Side-chain changes in an antibody against the molybdopterin synthase sulfur carrier subunit

The target is the molybdopterin synthase sulfur carrier subunit from Myxococcota: MGITVLYFAAARDHAGTSEERFEVAAGATVAGLRAQIEERHVALAGKLGQVRFARNERFVPETEVLADGDTVAVIPPVAGG

The starting antibody Fv, numbered sequentially along each chain (H: marks heavy, L: light, and target residues have no prefix), is: VH: EVKLLESGPGLVQPSQTLSLTCTVSGFSLTDFAVSWVRQPPGKGLEWIAAIWDDGSTAYNSALKSRLSINRDTSKSQVFLKMNSLQTEDTAIYFCTRLGIYLIIKYWGPGTMVTVSS VL: DIQMTQSPPSLSASLGDKVTITCQASQDVLEFLAWYQQKPGKAPRQLIRYADKLSLGTPSRFSGSGSGRDFSFSISNVASEDIASYYCLQGLTLATFGAGTKLEIK

Computed backbone of the complex, before any changes:
Amino acid sequence: MGITVLYFAAARDHAGTSEERFEVAAGATVAGLRAQIEERHVALAGKLGQVRFARNERFVPETEVLADGDTVAVIPPVAGG
Amino acid sequence: EVKLLESGPGLVQPSQTLSLTCTVSGFSLTDFAVSWVRQPPGKGLEWIAAIWDDGSTAYNSALKSRLSINRDTSKSQVFLKMNSLQTEDTAIYFCTRLGIYLIIKYWGPGTMVTVSS
Amino acid sequence: DIQMTQSPPSLSASLGDKVTITCQASQDVLEFLAWYQQKPGKAPRQLIRYADKLSLGTPSRFSGSGSGRDFSFSISNVASEDIASYYCLQGLTLATFGAGTKLEIK
């Protein structure tokens, strides 16, 4: 199933792009997607420890199950509002 | 389909308390944040308050002492109270749904509030 | 609090022109900036989210760029339906709108 990933701040700099598409297995979680991101972008390996993930603009835990066509944002820590 | 609909008193007098309700549909208040934005006639937009999916809140610093935002998740309603109204509080009040942090994604049509003696 | 300085306050353009509006934040807001179009008597509509991402239904002649503190919004091939006020919003902390830009067509 197809997932669009958006990279913010330092994650964008290390990925070398602000947006990218991934293909993941049915039933994949955010944790599984994170592993694929780190595999594709060695510069991100070990640098995603403090990031938050938003599925379709909602912050989610890494146990969140993904669906086809989802957009997942990778957001490094920022000052809260 | 995401919808937000504001309701309020229309006309209120100075020093009174404004009470506004936003009724939402197409999403759960336990999943997404809602905020309020106002616009005085002929003027710009001003963000005033937000309530997140976990019930936490934030307020515009200049208005904070007069504001309270609450919700009833079972009725899909968000409530805004503003105390000590003045004529400068005359505005269209919009209910909004937020994306990441305070980025506004969806807007209600707004409700006009006139503060006049 | 973060101030947003939006320029210019008004623009007059001919059909087919390219116009550019800018917003400058007093502090780093990363990419948490959006652009809204508001027509008289209507609620605002999001055109650009997260600095440079087109929102659903936004024509490709609209664009956004920038990060951190300096942001630009452009309309290529300005059309009569683009007559509106345009606002930037930083949404990182205690949300702040720019003062707006009124676009008129000559």

All structures and binding effects described here are computed, and none has been measured.

1. The first trial applies L:L30W/Y50K/K53H to the starting Fv, the initial parent sequence. L:Leu30 rests on Val78, L:Tyr50 contacts Phe8 and hydrogen-bonds to Glu57, and L:Lys53 contacts Leu6 and hydrogen-bonds to Ser18. The variant ranks far worse and cannot be placed reliably on the target. Losing the tyrosine may matter, but the three effects are inseparable.

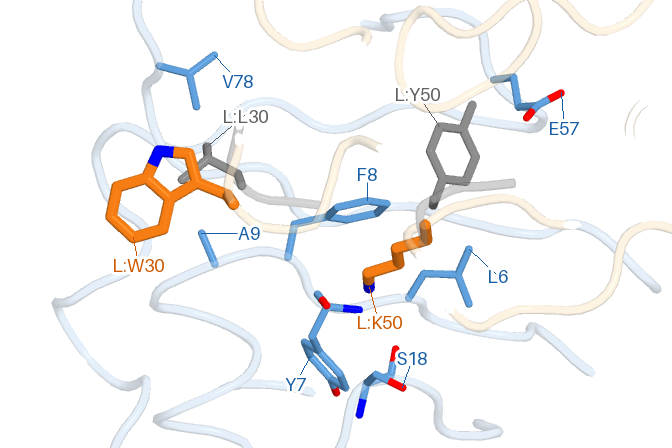
L:L30W/Y50K is overlaid on the parent pose near Phe8, Glu57 and Val78, with old side chains gray, new ones orange and target residues blue. Each close-up shows one of several predicted models, with close polar atoms joined by dashes; the text follows the consensus of the predictions, so the two can differ.

2. H:I100V shortens a CDR-H3 residue that lies against Phe8, Ala54, Glu57, Phe59 and Ile75. The change is predicted to weaken binding. Valine keeps only Phe8 and Ile75, suggesting that it underfills this largely hydrophobic patch.

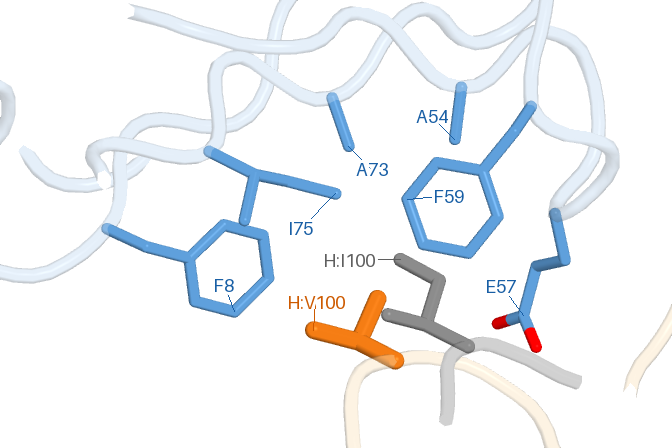
H:I100V is shown among Phe8, Ala54, Phe59 and Ile75.

3. H:D31E/I100T with L:E31D alters the same isoleucine and two acidic residues. H:Asp31 touches Arg58, while L:Glu31 contacts Phe8, hydrogen-bonds to the Ala9 backbone and forms a salt bridge with Arg12. The predicted effect is strongly negative, and the binding orientation becomes uncertain. A small, polar threonine in the hydrophobic patch and a shorter reach toward Arg12 could both contribute.

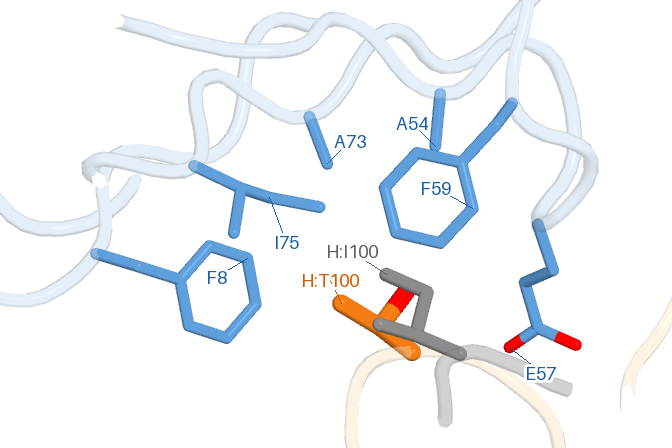
H:I100T appears beside Phe8, Phe59 and Ile75.

4. L:L30I/F32V/L92R replaces two leucines that contact Val78 and a phenylalanine that meets Phe8. This combination ranks worse. The antibody shifts, L:Ile30 reaches Ala9, and neither L:Val32 nor L:Arg92 holds a lasting contact. A new salt bridge from H:Asp53 to Arg52 apparently fails to offset the lost hydrophobic packing.

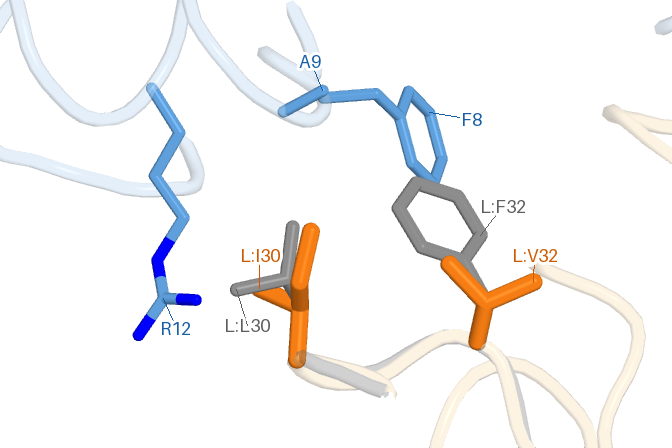
L:L30I/F32V is drawn near Phe8, Ala9 and Arg12, with the old binder overlaid on the new pose.

5. H:Y101L exchanges a CDR-H3 ring that touches Phe59 and Val78 for an aliphatic side chain. Predicted binding is essentially unchanged, and the parent sequence is retained. The leucine makes no persistent target contact, so the ring's own contacts seem dispensable.

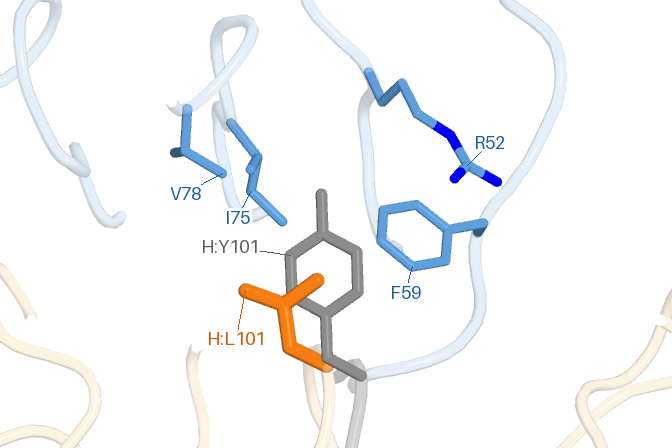
H:Y101L is shown with Arg52, Phe59, Ile75 and Val78.

6. L:Y50R puts a positive charge in place of the CDR-L2 tyrosine that engages Phe8 and Glu57. The change is computed to be highly unfavorable, with no dependable model of the complex. Although arginine could in principle pair with Glu57, the site probably prefers a ring against Phe8 that also positions a hydrogen-bonding hydroxyl.

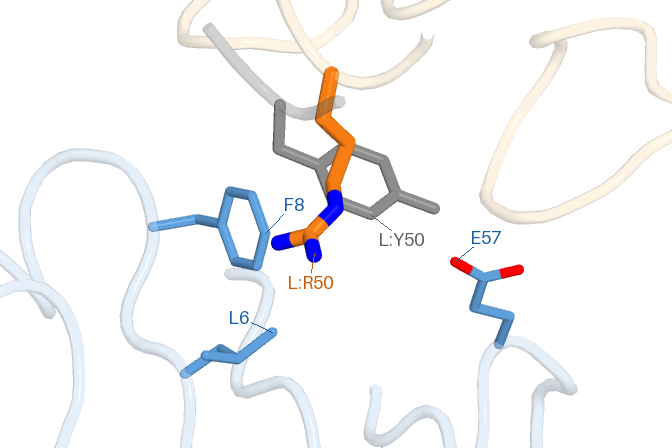
L:Y50R appears with Leu6, Phe8 and Glu57.

7. H:S56D/L102Y with L:L30I changes two heavy-chain loop residues that lack stable target contacts, plus the CDR-L1 leucine on Val78. The variant ranks better and becomes the parent sequence. L:Ile30 spans Ala9 and Val78, while both new heavy-chain residues remain unengaged. Elsewhere, L:Lys53 gains Glu19, H:Ile100 loses Phe59 and L:Leu92 loosens from Val78. Isoleucine's branching may suit the small nonpolar surface, although no single change can be credited.

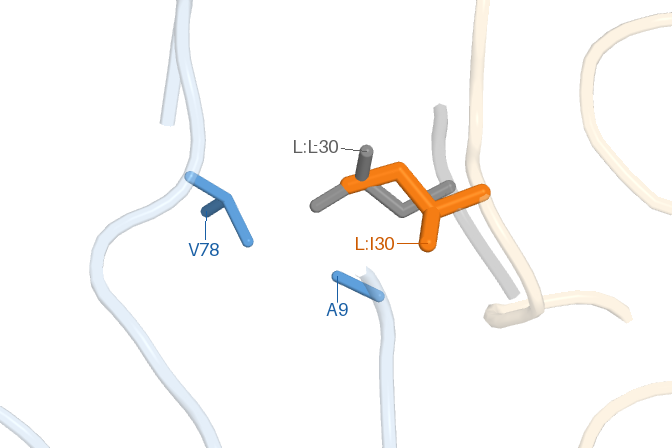
L:L30I is shown beside Ala9 and Val78.

8. H:G99H adds a side chain to a CDR-H3 glycine that only grazes Glu57. The result is expected to be a much weaker binder. Histidine contacts and hydrogen-bonds to Glu57, so its contacts do not explain the outcome. The loop may need glycine's small size or backbone freedom.

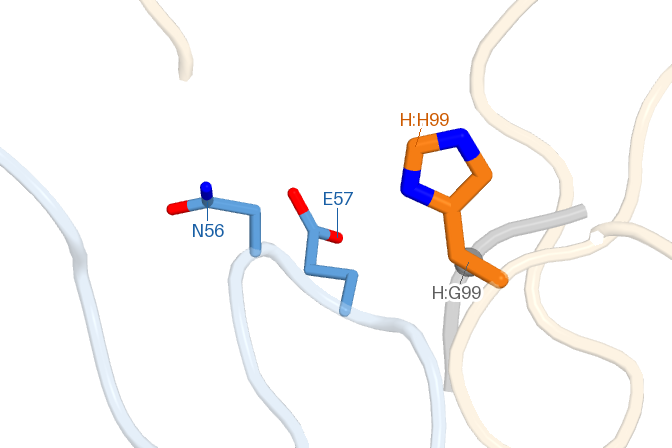
H:G99H is drawn with Asn56 and Glu57.

9. H:F32Q is combined with L:R49G/K53N. H:Phe32 lies against Arg58, framework residue L:Arg49 brushes Leu6 and Glu57, and L:Lys53 engages Leu6, Ser18 and Glu19. Binding is predicted to weaken sharply, and no convincing complex emerges. Removing a ring and two positive charges near target glutamates is a plausible joint cause.

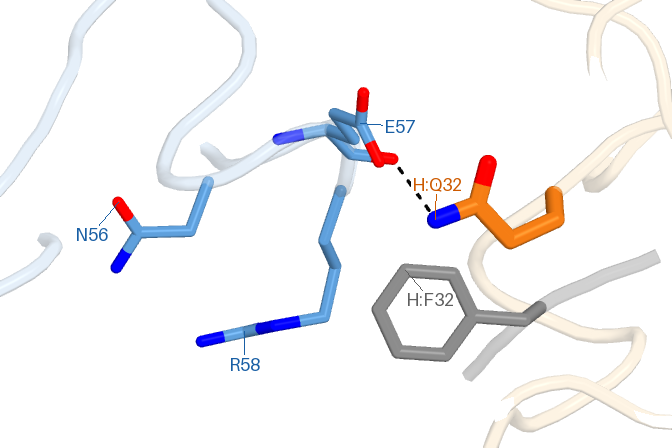
H:F32Q appears near Asn56, Glu57 and Arg58.

10. H:Y101G with L:K53R/S55A replaces the tyrosine now touching Phe59 and Ile75, the lysine bonded to Ser18, and a serine with no regular target partner. The variant ranks far worse, and its placement is unresolved. Glycine may make CDR-H3 too flexible, or arginine may fit poorly in the lysine's place.

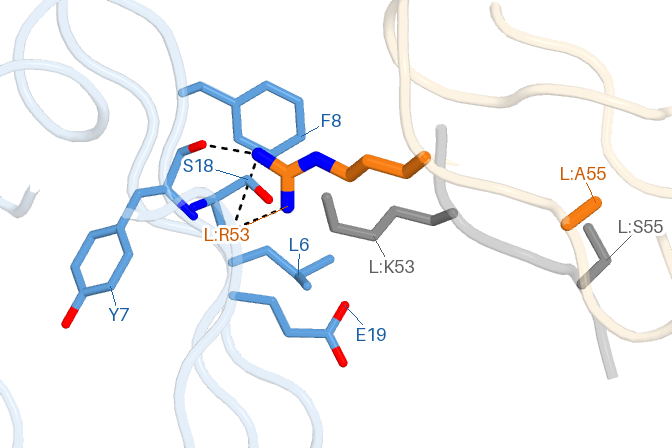
L:K53R/S55A is shown near Leu6, Ser18 and Glu19.

11. L:F32Y/Y50L/L92W changes L:Phe32 on Phe8, L:Tyr50 on Leu6, Phe8 and Glu57, and L:Leu92 at the edge of Val78. The set is computed to be very unfavorable and yields no trustworthy pose. Leucine cannot supply the hydrogen bond to Glu57, which fits the earlier replacements of L:Tyr50, though added bulk at the other sites may also interfere.

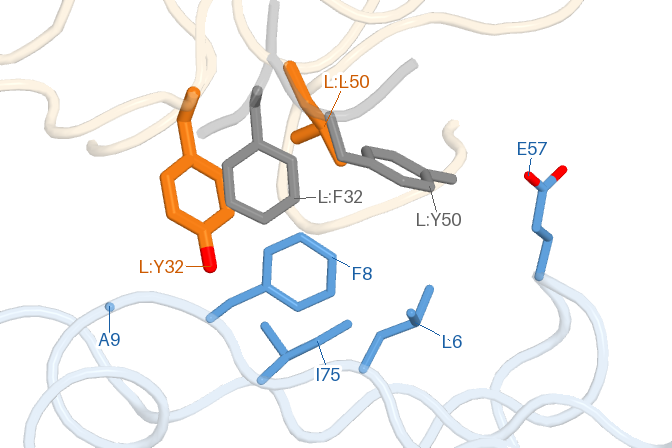
L:F32Y/Y50L is drawn with Leu6, Phe8 and Glu57.

12. H:I100L moves the branch point of a side chain currently touching Ala54, Glu57 and Ile75. The change is predicted to strengthen binding and enters the parent sequence. Leucine gives up Ala54 but reaches both Phe8 and Phe59 while keeping Glu57 and Ile75. Because the two residues are isomers, the gain probably comes from shape.

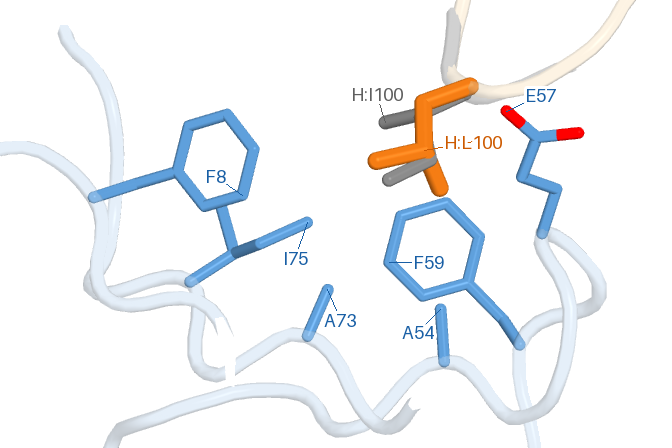
H:I100L appears among Phe8, Glu57, Phe59 and Ile75.

13. H:L100G removes that side chain from Phe8, Glu57, Phe59 and Ile75. The predicted effect is large and negative. Glycine merely skims Glu57, the antibody shifts, and both the CDR-H1 contacts with Arg58 and a salt bridge from H:Arg97 to Glu57 disappear. The leucine thus appears to anchor the surrounding interface.

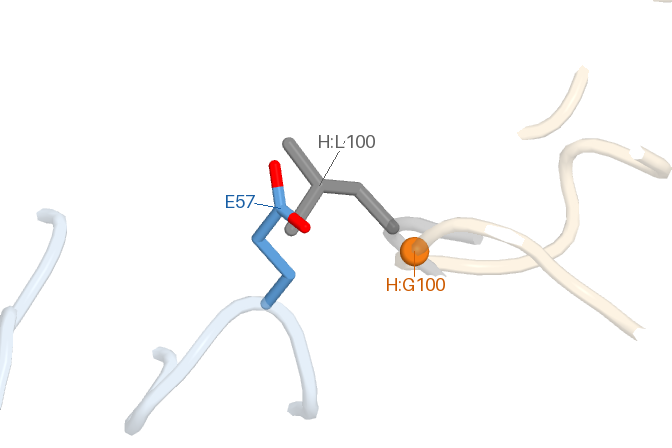
H:L100G is shown near Glu57, with the old binder overlaid on the new pose.

14. H:L100I with L:E31Q/D52E alters the leucine in the hydrophobic patch, the glutamate paired with Arg12 and an aspartate lightly touching Ser18. This variant is expected to be a weaker binder. H:Ile100 trades Phe8 for Ala54, L:Gln31 keeps the Ala9 hydrogen bond but loses the salt bridge, and L:Glu52 stays peripheral. These losses, with that of the H:Arg97 bridge, may outweigh new bridges from L:Arg49 to Glu57 and L:Lys53 to Glu19.

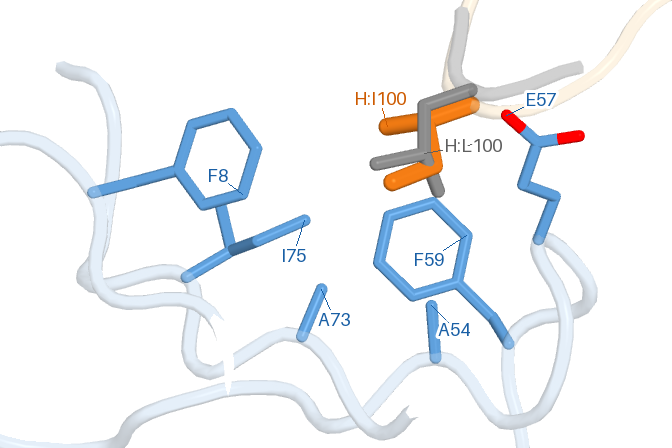
H:L100I is drawn with Phe8, Ala54, Phe59 and Ile75.

15. H:K105Y replaces a CDR-H3 lysine that forms a salt bridge with Glu57. The change is computed to be unfavorable. Tyrosine finds no stable partner, H:Arg97 also loses Glu57, and H:Leu100 slips off Phe8 and Ile75. Although L:Arg49 now pairs with Glu57, the lysine's charge seems to help seat the loop.

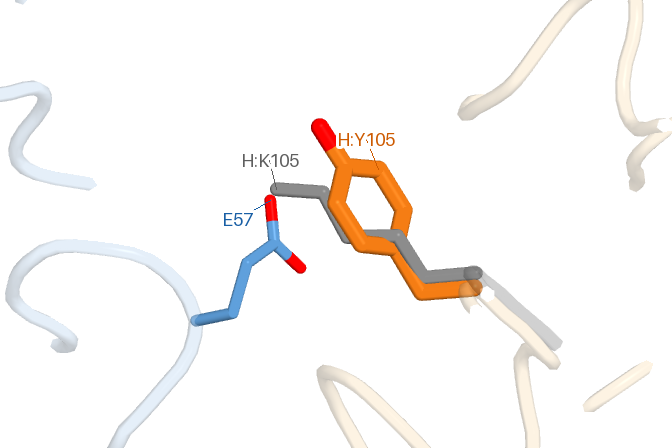
H:K105Y appears beside Glu57.

16. H:Y101S puts a small polar residue where tyrosine touches Phe59. It ranks far worse. Serine has no sustained target contact, but neither did the leucine tolerated in trial 5, so contacts alone do not explain the difference. Bulk here may support the loop's conformation.

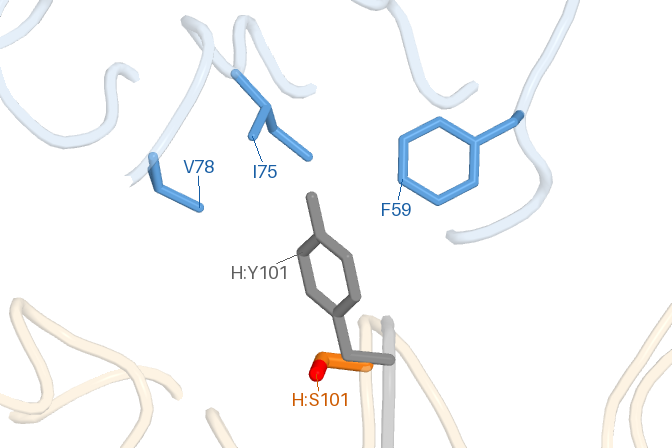
H:Y101S is shown with Phe59, Ile75 and Val78.

17. H:L100I/Y102F with L:I30L changes the leucine on Phe8 and Phe59, an unengaged tyrosine, and the isoleucine on Ala9 and Val78. Binding is predicted to weaken greatly. H:Ile100 again misses Phe8, L:Leu30 loses Ala9, and the H:Arg97 salt bridge breaks. Small differences in shape probably add up, though the missing tyrosine hydroxyl may also count.

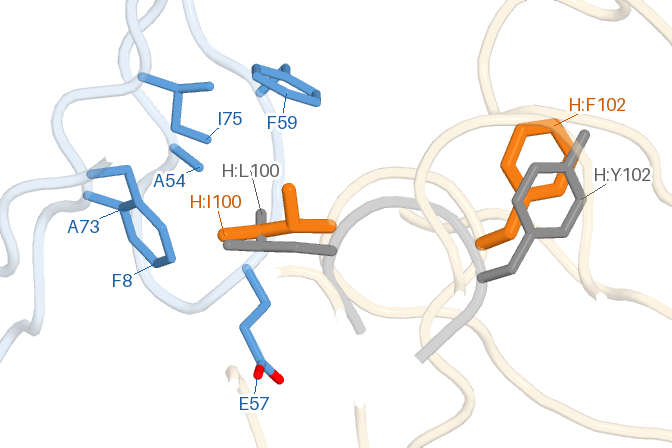
H:L100I/Y102F is drawn near Phe8, Glu57, Phe59 and Ile75.

The best design carries H:S56D/I100L/L102Y and L:L30I, from trials 7 and 12. It ranks far better than the starting Fv, and its interface is modelled with moderate confidence.

Its sequence is: VH: EVKLLESGPGLVQPSQTLSLTCTVSGFSLTDFAVSWVRQPPGKGLEWIAAIWDDGDTAYNSALKSRLSINRDTSKSQVFLKMNSLQTEDTAIYFCTRLGLYYIIKYWGPGTMVTVSS VL: DIQMTQSPPSLSASLGDKVTITCQASQDVIEFLAWYQQKPGKAPRQLIRYADKLSLGTPSRFSGSGSGRDFSFSISNVASEDIASYYCLQGLTLATFGAGTKLEIK

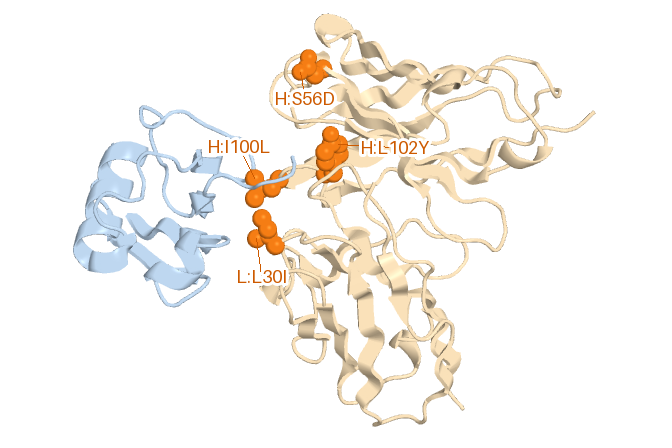
The whole final complex is shown with the target pale blue, the binder pale orange and the side chains changed by H:S56D/I100L/L102Y and L:L30I as orange spheres.

The predictions favor a binder that fills the hydrophobic patch of Phe8, Phe59 and Ile75 while surrounding Glu57 with polar partners. H:Leu100 suits the patch best among the residues tried, with L:Phe32 and L:Tyr50 also covering Phe8. Glu57 takes a hydrogen bond from L:Tyr50 and salt bridges from H:Arg97 and H:Lys105. Around this core, the favored design sets L:Ile30 on Ala9 and Val78, acidic L:Glu31 against Arg12, L:Lys53 by Ser18 and Glu19, and H:Asp31 and H:Phe32 on Arg58, although these positions are tested only in combinations.

The predictions argue against shrinking H:Leu100, replacing L:Tyr50, removing the charge of H:Lys105 or adding bulk at H:Gly99, even when that adds a hydrogen bond. At H:101 they favor a large side chain, such as tyrosine or leucine, over a small one.